Client: The target is a MazF family transcriptional regulator from Pseudomonadota.

Target sequence: MERLIRGGIHLARLDPAKGAEIGKLRPVALLSAPEILEIDSPLLFVCPLSSRSEPRYASLHVPLSPRDDLKAESFALVEHCRAISRTRLCGPPIARLTESEIEVVLHRLMRLVGL

Starting nanobody: QVQLVESGGALVQPGGSLRLSCAASGFTLPIDSTRWYRQAPGKEREWVAAIFFTMGIITYEDSVKGRFTISRDDARNTVYLQMNSLKPEDTAVYYCAADEPPPLGRVIDDDDYDHWGQGTQVTVSS

The predicted pose of the binder on its target:
Amino acid sequence: MERLIRGGIHLARLDPAKGAEIGKLRPVALLSAPEILEIDSPLLFVCPLSSRSEPRYASLHVPLSPRDDLKAESFALVEHCRAISRTRLCGPPIARLTESEIEVVLHRLMRLVGL
Amino acid sequence: QVQLVESGGALVQPGGSLRLSCAASGFTLPIDSTRWYRQAPGKEREWVAAIFFTMGIITYEDSVKGRFTISRDDARNTVYLQMNSLKPEDTAVYYCAADEPPPLGRVIDDDDYDHWGQGTQVTVSS
């Protein structure tokens, strides 16, 4: 049984990907509002993670210290935020963003879209 | 040429054990993750377990957690799946897949990221 919480980190299937899109099976952080998660929406809004941060995009990458099953420093790649089907999630939760990390990710997403 | 070769599949009785191997060769970049999938006859391929080397993630699908263990031998570029307490519902062809790290911000064909083996048959029956 799986309960989805904002900030929860799960594996997701992101294939197929084109061009500069990030693909493969990869950890993602859930960004969907709690109200959306409570109604079991078939769509989730997520932020993919990577072990690498590219200097060119560093202002959009949120560093995450190790926690739970995420054993090394990782980065939330805000420029890769997207909607996915709930069915793309695999396995149990790996870890969770802190409340402050959620706030930083959302703030950078607002800047990405010009707010 | 990039190759992944699964081995170790066999016929085993319920409650038995098997160790599958996924040997990798021909990669020009370090492997970022190795994943195990399985496909039973007439069913869709499903994820079983994954190891992400740099992020340090090791995780399992719920039905195999506690019974299956993923491990690696970096010197041989090989990942193992130790399967204990096998059940008839574990019967499937098992596949491994490996990824190189994705280049951030570059346009690259999907083929450069993901490689699959040919599969090894595991059959659990009395």
């Amino acid at each position: 049984m799986e309960r989805l919480i904002r900030g929860g980190i799960h594996l997701a299937r992101l294939d197929p990907a084109k061009g500069a899109e990030i693909g493969k099976l990869r950890p993602v952080a859930l960004l969907s509002a709690p109200e959306i998660l409570e109604i079991d929406s078939p769509l989730l809004f997520v932020c993919p993670l990577s072990s690498r941060s590219e200097p060119r995009y560093a202002s959009l990458h949120v560093p995450l210290s190790p926690r739970d099953d995420l054993k090394a420093e990782s980065f939330a790649l805000v420029e890769h935020c997207r909607a996915i089907s709930r069915t793309r999630l695999c396995g149990p939760p790996i870890a969770r963003l802190t409340e402050s990390e959620i706030e930083v990710v959302l703030h950078r997403l607002m800047r990405l879209v010009g707010l | 040429q990039v190759q992944l070769v699964e081995s170790g599949g066999a016929l085993v009785q319920p409650g038995g054990s098997l160790r599958l191997s996924c040997a990798a060769s021909g990669f020009t970049l370090p492997i970022d993750s190795t994943r195990w999938y399985r496909q039973a006859p007439g069913k869709e391929r499903e994820w079983v377990a994954a190891i992400f080397f740099t992020m340090g993630i090791i995780t399992y699908e719920d039905s195999v957690k506690g019974r299956f263990t993923i491990s690696r031998d970096d010197a041989r570029n090989t990942v193992y799946l130790q399967m204990n307490s096998l059940k008839p519902e574990d019967t499937a062809v098992y596949y491994c897949a490996a990824d190189e790290p994705p280049p951030l911000g570059r346009v690259i064909d999907d083929d450069d990221y993901d490689h699959w083996g040919q599969g090894t048959q595991v059959t659990v029956s009395s």

Consultant: All structures and substitution effects here are inferred from computational predictions rather than measured.

Client: Numbering each chain sequentially, what does G105P do in the nanobody?

Consultant: It is predicted to be harmful. Gly105, in the binder's CDR3 loop, only grazes the target's Arg56 and Tyr57, and the mutant has no reliably predicted binding position. Proline restricts the backbone far more than glycine, which may not suit the loop in this parent, but the contacts don't settle it.

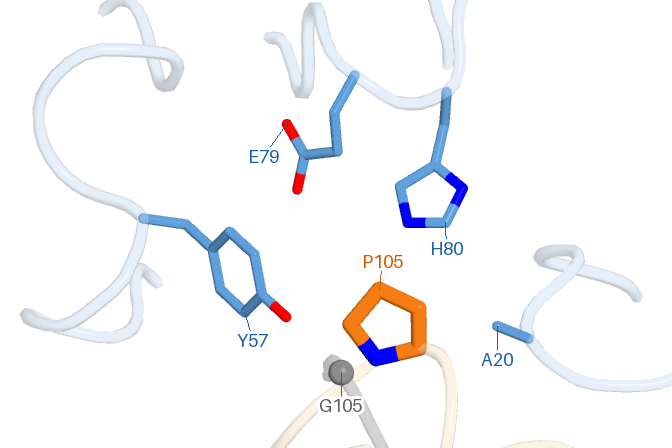
G105P near target Ala20, Tyr57, Glu79 and His80, with the old side chain gray, the new one orange and target residues blue. Each close-up shows one of several predicted models, with close polar atoms joined by dashes; the description keeps to bonds found in a majority of the models.

Client: What about G105M?

Consultant: That mutant is expected to be a weaker binder than the parent, still the starting design. The light touch on target Arg56 and Tyr57 gives way to an uncertain complex. Methionine is flexible, so rigidity cannot explain both results; its bulk may be hard to accommodate here.

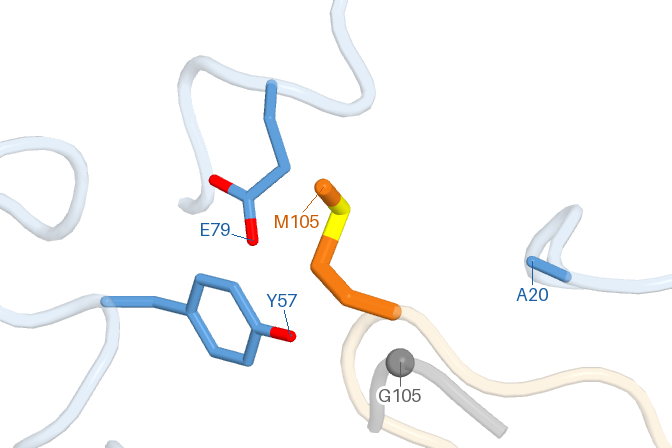
G105M with target Ala20, Tyr57 and Glu79.

Client: How does G56H fare?

Consultant: It is a predicted loss. The binder's Gly56, in CDR2, sits at the edge of contact with target Asp69 and Lys71, and the histidine mutant cannot be placed with confidence. Glycine adopts backbone angles that strain other residues, so its value may lie in shaping the loop.

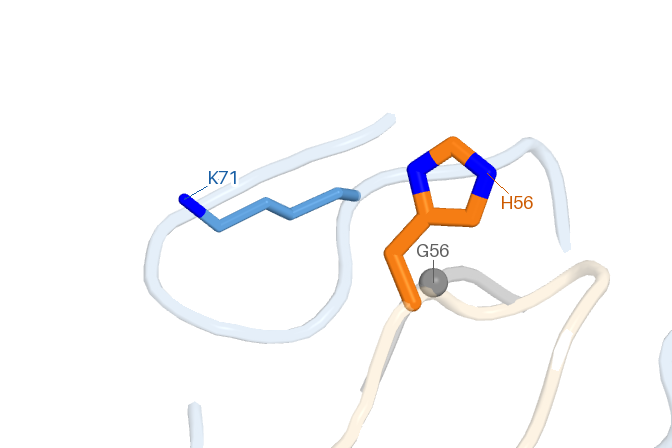
G56H beside target Lys71.

Client: And D99Y?

Consultant: Weaker binding is expected. Asp99 in CDR3 rests against the target's Lys24, putting a negative side chain by a positive one. Tyrosine removes the charge and adds a large ring. Either could be responsible, and the mutant gives no dependable structure to tell them apart.

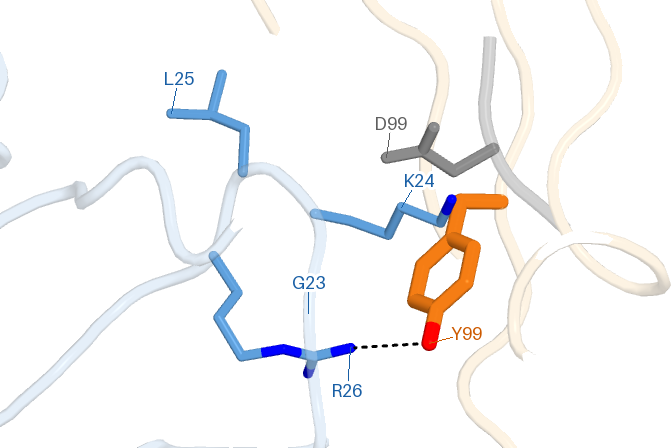
D99Y with target Gly23, Lys24, Leu25 and Arg26.

Client: What happens with M55F?

Consultant: The substitution is predicted to be harmful. Met55 in CDR2 nestles among target Pro27, Ser50, Ser51 and Leu70, while its backbone hydrogen-bonds to the backbone of Lys71 and Ala72. With phenylalanine, no clear binding mode emerges. A rigid ring probably fits poorly in a space that a slender chain can thread.

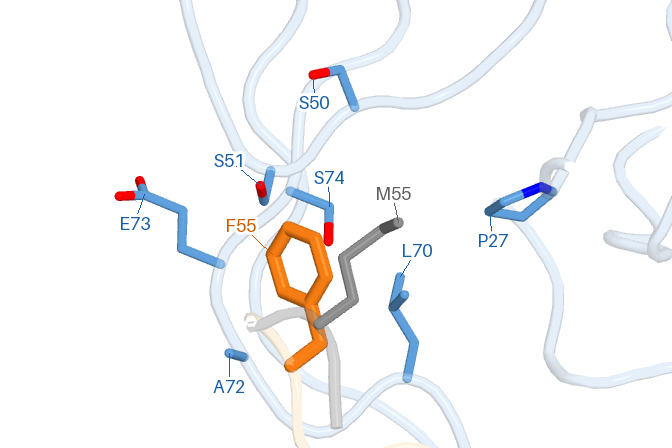
M55F laid onto the parent's pose, among target Pro27, Ser50, Ser51 and Leu70.

Client: And M55L at the same position?

Consultant: This too is a predicted loss, and the contacts methionine makes around target Pro27 and Leu70 have no trustworthy counterpart in the mutant. Leucine is hydrophobic and similar in volume, but shorter and branched. That suggests the site selects for reach and shape as well as nonpolar character.

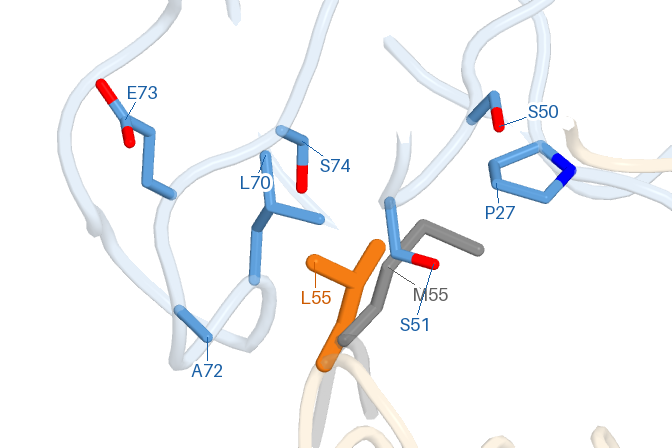
M55L overlaid on the parent's pose, with target Pro27, Leu70, Ala72 and Ser74.

Client: What is the effect of T59F?

Consultant: The mutant is expected to bind more weakly. Thr59 in CDR2 lies against Leu11 on a target strand. Phenylalanine might seem a natural partner for leucine, yet the resulting complex is uncertain. The binder's Trp47 and Phe52 already touch that leucine, so there may be no room for another ring.

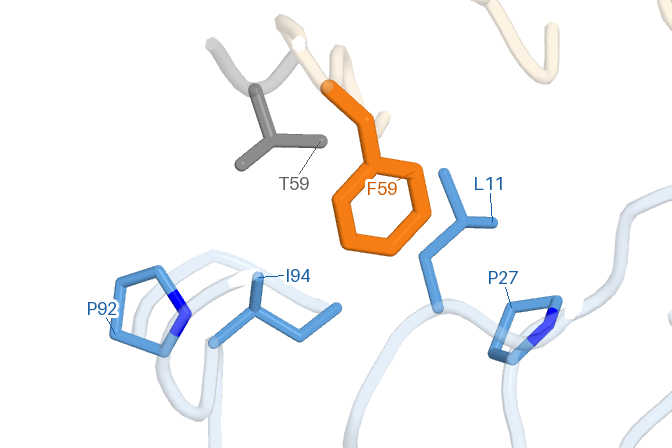
T59F with target Leu11, Pro27, Pro92 and Ile94.

Client: How about G105I?

Consultant: It is predicted to be harmful. Where glycine skims target Arg56 and Tyr57, isoleucine leaves the binder without a convincing placement. As with methionine, a large hydrophobic side chain seems to offer nothing useful at this point in the loop.

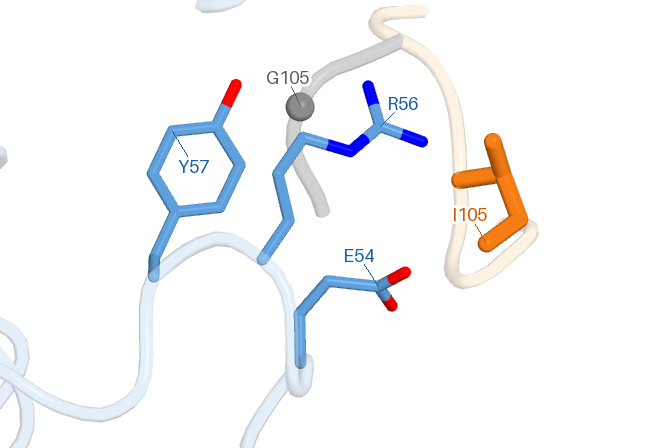
G105I laid onto the parent's pose, near target Glu54, Arg56 and Tyr57.

Client: What does G56D do?

Consultant: It gives a predicted loss, so the starting design remains the parent. Glycine lightly touches target Asp69 and Lys71. An aspartate could be attracted by the lysine or repelled by the acid, but the mutant's structure is too uncertain to say. Together with G56H, this suggests a need for glycine's small size or backbone freedom.

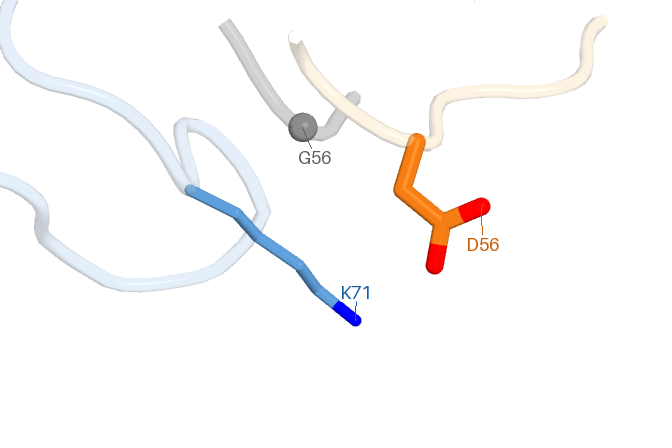
G56D beside target Lys71.

Client: And T54S?

Consultant: That is predicted to be helpful, and the mutant becomes the parent. Thr54 in CDR2 presses on target Ser51, whereas serine only brushes Ser51 and Ala72. The hydroxyl stays and a methyl group goes. Less contact accompanies a better outcome, perhaps because removing the branch eases crowding next to the binder's Met55.

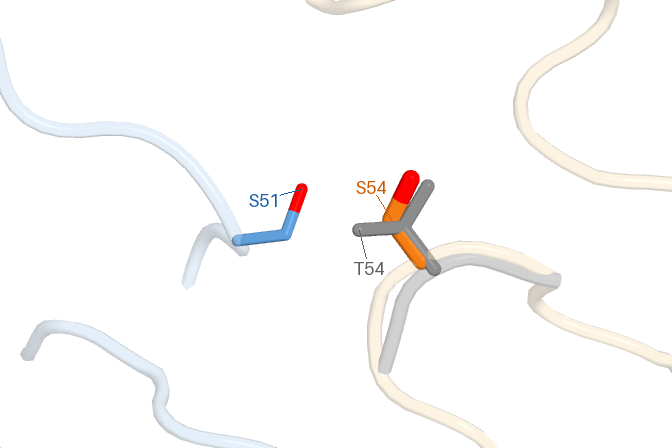
T54S beside target Ser51.

Client: With Ser54 in the binder, what does G105P do?

Consultant: It brings a large predicted loss against the new parent. Gly105 makes only glancing contact with target Tyr57, and the proline mutant has no well-defined position on the target. So faint a contact doesn't explain the drop; an effect on loop shape is more plausible.

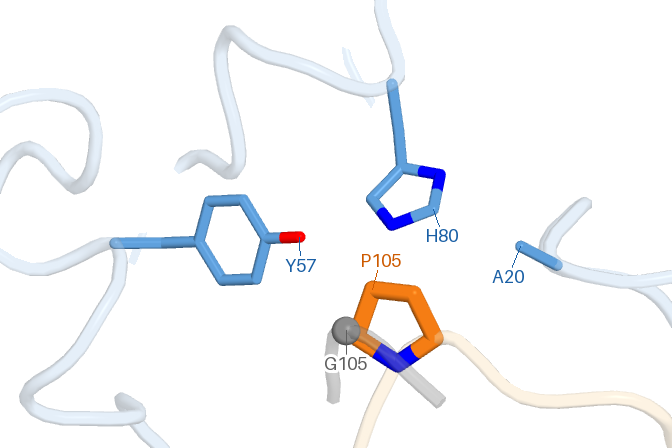
G105P with target Ala20, Tyr57 and His80.

Client: How does L104W compare with the parent?

Consultant: It is expected to be a much weaker binder. Leu104 in CDR3 lies along target Arg52, Ser53 and Glu54, and no reliable arrangement is found with tryptophan. Even charged residues offer carbon surfaces for a leucine to lean on, but the broad indole ring may be too large for this stretch.

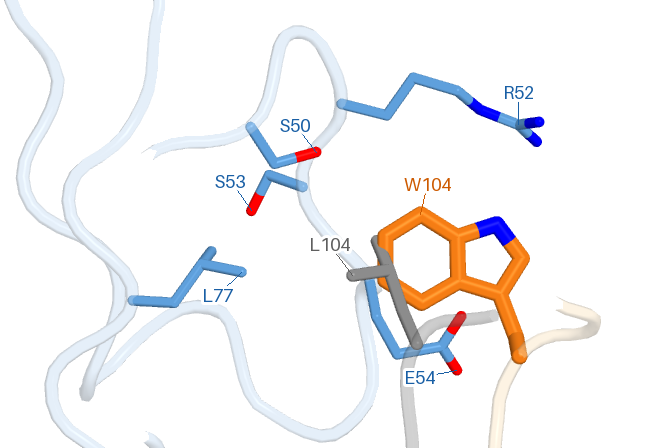
L104W with target Ser50, Arg52, Ser53, Glu54 and Leu77.

Client: What about P101L?

Consultant: This is a predicted gain, and it joins T54S in the parent. Pro101 in CDR3 scarcely reaches target Arg52, while leucine settles against it. Elsewhere, the binder's Pro102 loses its packing with target Arg26, as does its Tyr113 with target Lys24. The loop appears to shift, so the benefit could come from the new contact, a freer backbone, or both.

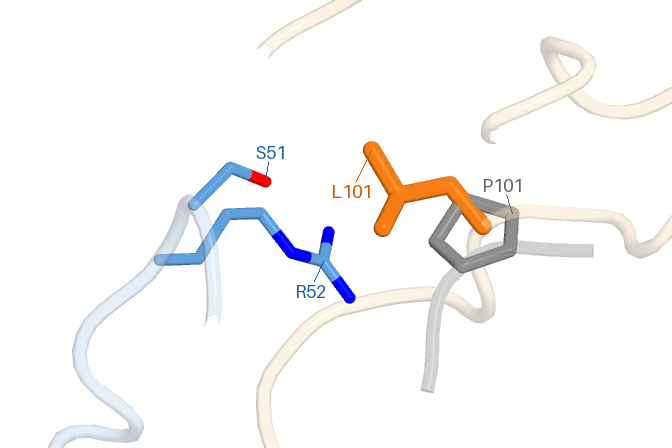
P101L with target Ser51 and Arg52.

Client: What happens with M55N?

Consultant: It is predicted to be very harmful. In this parent, Met55 touches target Pro27, Ser50, Ser51, Leu70 and Ser74 and keeps its backbone bonds to Lys71 and Ala72. The mutant yields no credible complex. Asparagine is short and polar, so it probably cannot fill the space, consistent with the preference for methionine over leucine and phenylalanine.

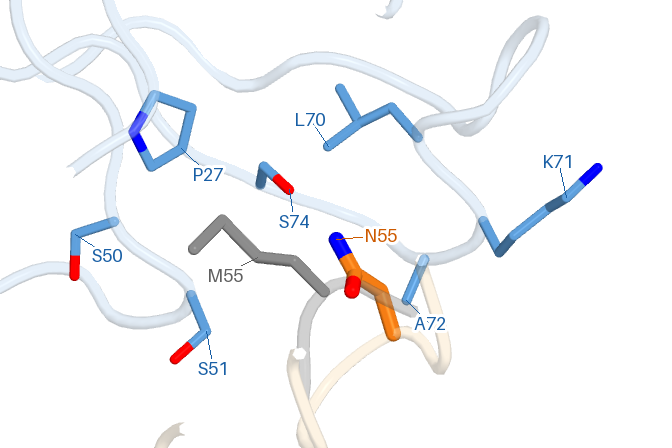
M55N laid onto the parent's pose, among target Pro27, Leu70, Lys71, Ala72 and Ser74.

Client: And G105P on the T54S+P101L parent?

Consultant: Here it is predicted to be helpful, and it is carried forward. Gly105 in this parent makes a backbone hydrogen bond to target Glu54, which proline merely grazes. Meanwhile the binder's Arg106 gains packing against target Ile22, though it also nears the like-charged Arg26 and Arg52, and the binder's Asp114 is no longer close to target Asp15.

Those mixed changes don't clearly explain the gain. However, the same substitution is a large predicted loss with T54S alone, so its benefit depends on P101L. Removing one proline may let the loop take a shape that another proline can then stabilize.

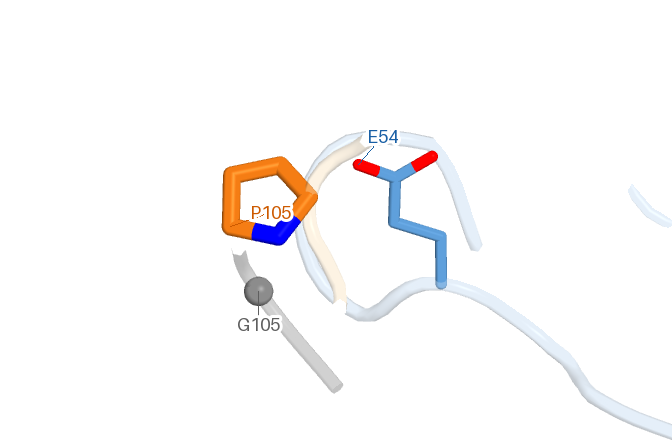
G105P beside target Glu54.

Client: What does D32P do?

Consultant: Much weaker binding is expected, and the parent stays as it is. Asp32 in CDR1 has only marginal contact with target Ser51, and the mutant's placement is unresolved. The contact alone doesn't account for that. Proline may distort CDR1 or the support it gives neighboring loops.

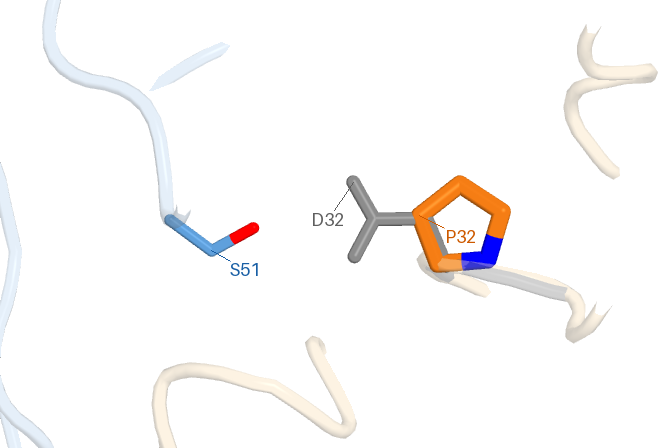
D32P overlaid on the parent's pose, near target Ser51.

Client: Which design comes out best overall?

Consultant: The one with T54S+P101L+G105P. It is expected to be a much stronger binder than the starting nanobody, and its interface is predicted with confidence.

Its sequence is: QVQLVESGGALVQPGGSLRLSCAASGFTLPIDSTRWYRQAPGKEREWVAAIFFSMGIITYEDSVKGRFTISRDDARNTVYLQMNSLKPEDTAVYYCAADELPPLPRVIDDDDYDHWGQGTQVTVSS

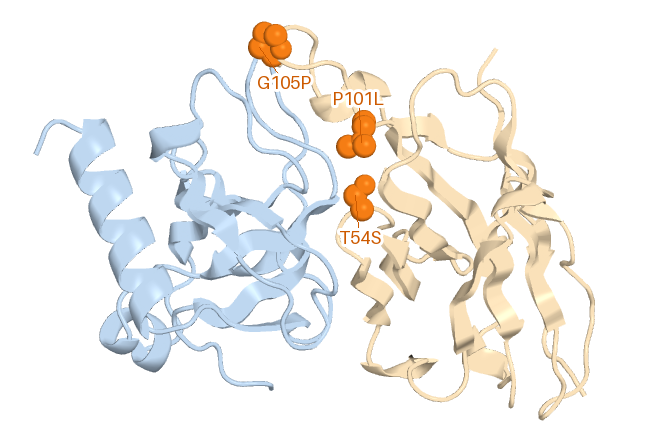
The whole complex, with the target pale blue, the binder pale orange and the side chains of T54S+P101L+G105P as orange spheres.

Client: What does this target want from a binder?

Consultant: The predictions favor a largely hydrophobic patch built around CDR2. The binder's Met55 and Ile57 cover target Pro27 and Leu70, with Met55 also held by backbone hydrogen bonds. Binder Trp47, Phe52 and Thr59 gather around target Leu11, and binder Arg35 and Phe52 meet target Leu25. Position 55 does best with methionine's long, unbranched chain, flanked by small residues, serine at 54 and glycine at 56.

In CDR3, they favor leucines at 101 and 104 against target Arg52, and acidic residues facing the target's basic side chains. Binder Asp99 forms a salt bridge with target Lys24, and binder Asp110 with Lys24 and Arg26, while the binder's Asp109 and Asp111 hydrogen-bond to the target backbone. Of these aspartates, only Asp99 is tested by a substitution; the case for the others rests on the modelled structure.

The predictions disfavor aromatic replacements at binder positions 55, 59, 99 and 104, leucine or asparagine at 55, histidine or aspartate at 56, and proline at 32. Methionine and isoleucine at 105 are predicted losses in the starting design, and proline there is favored only once Leu101 is in place.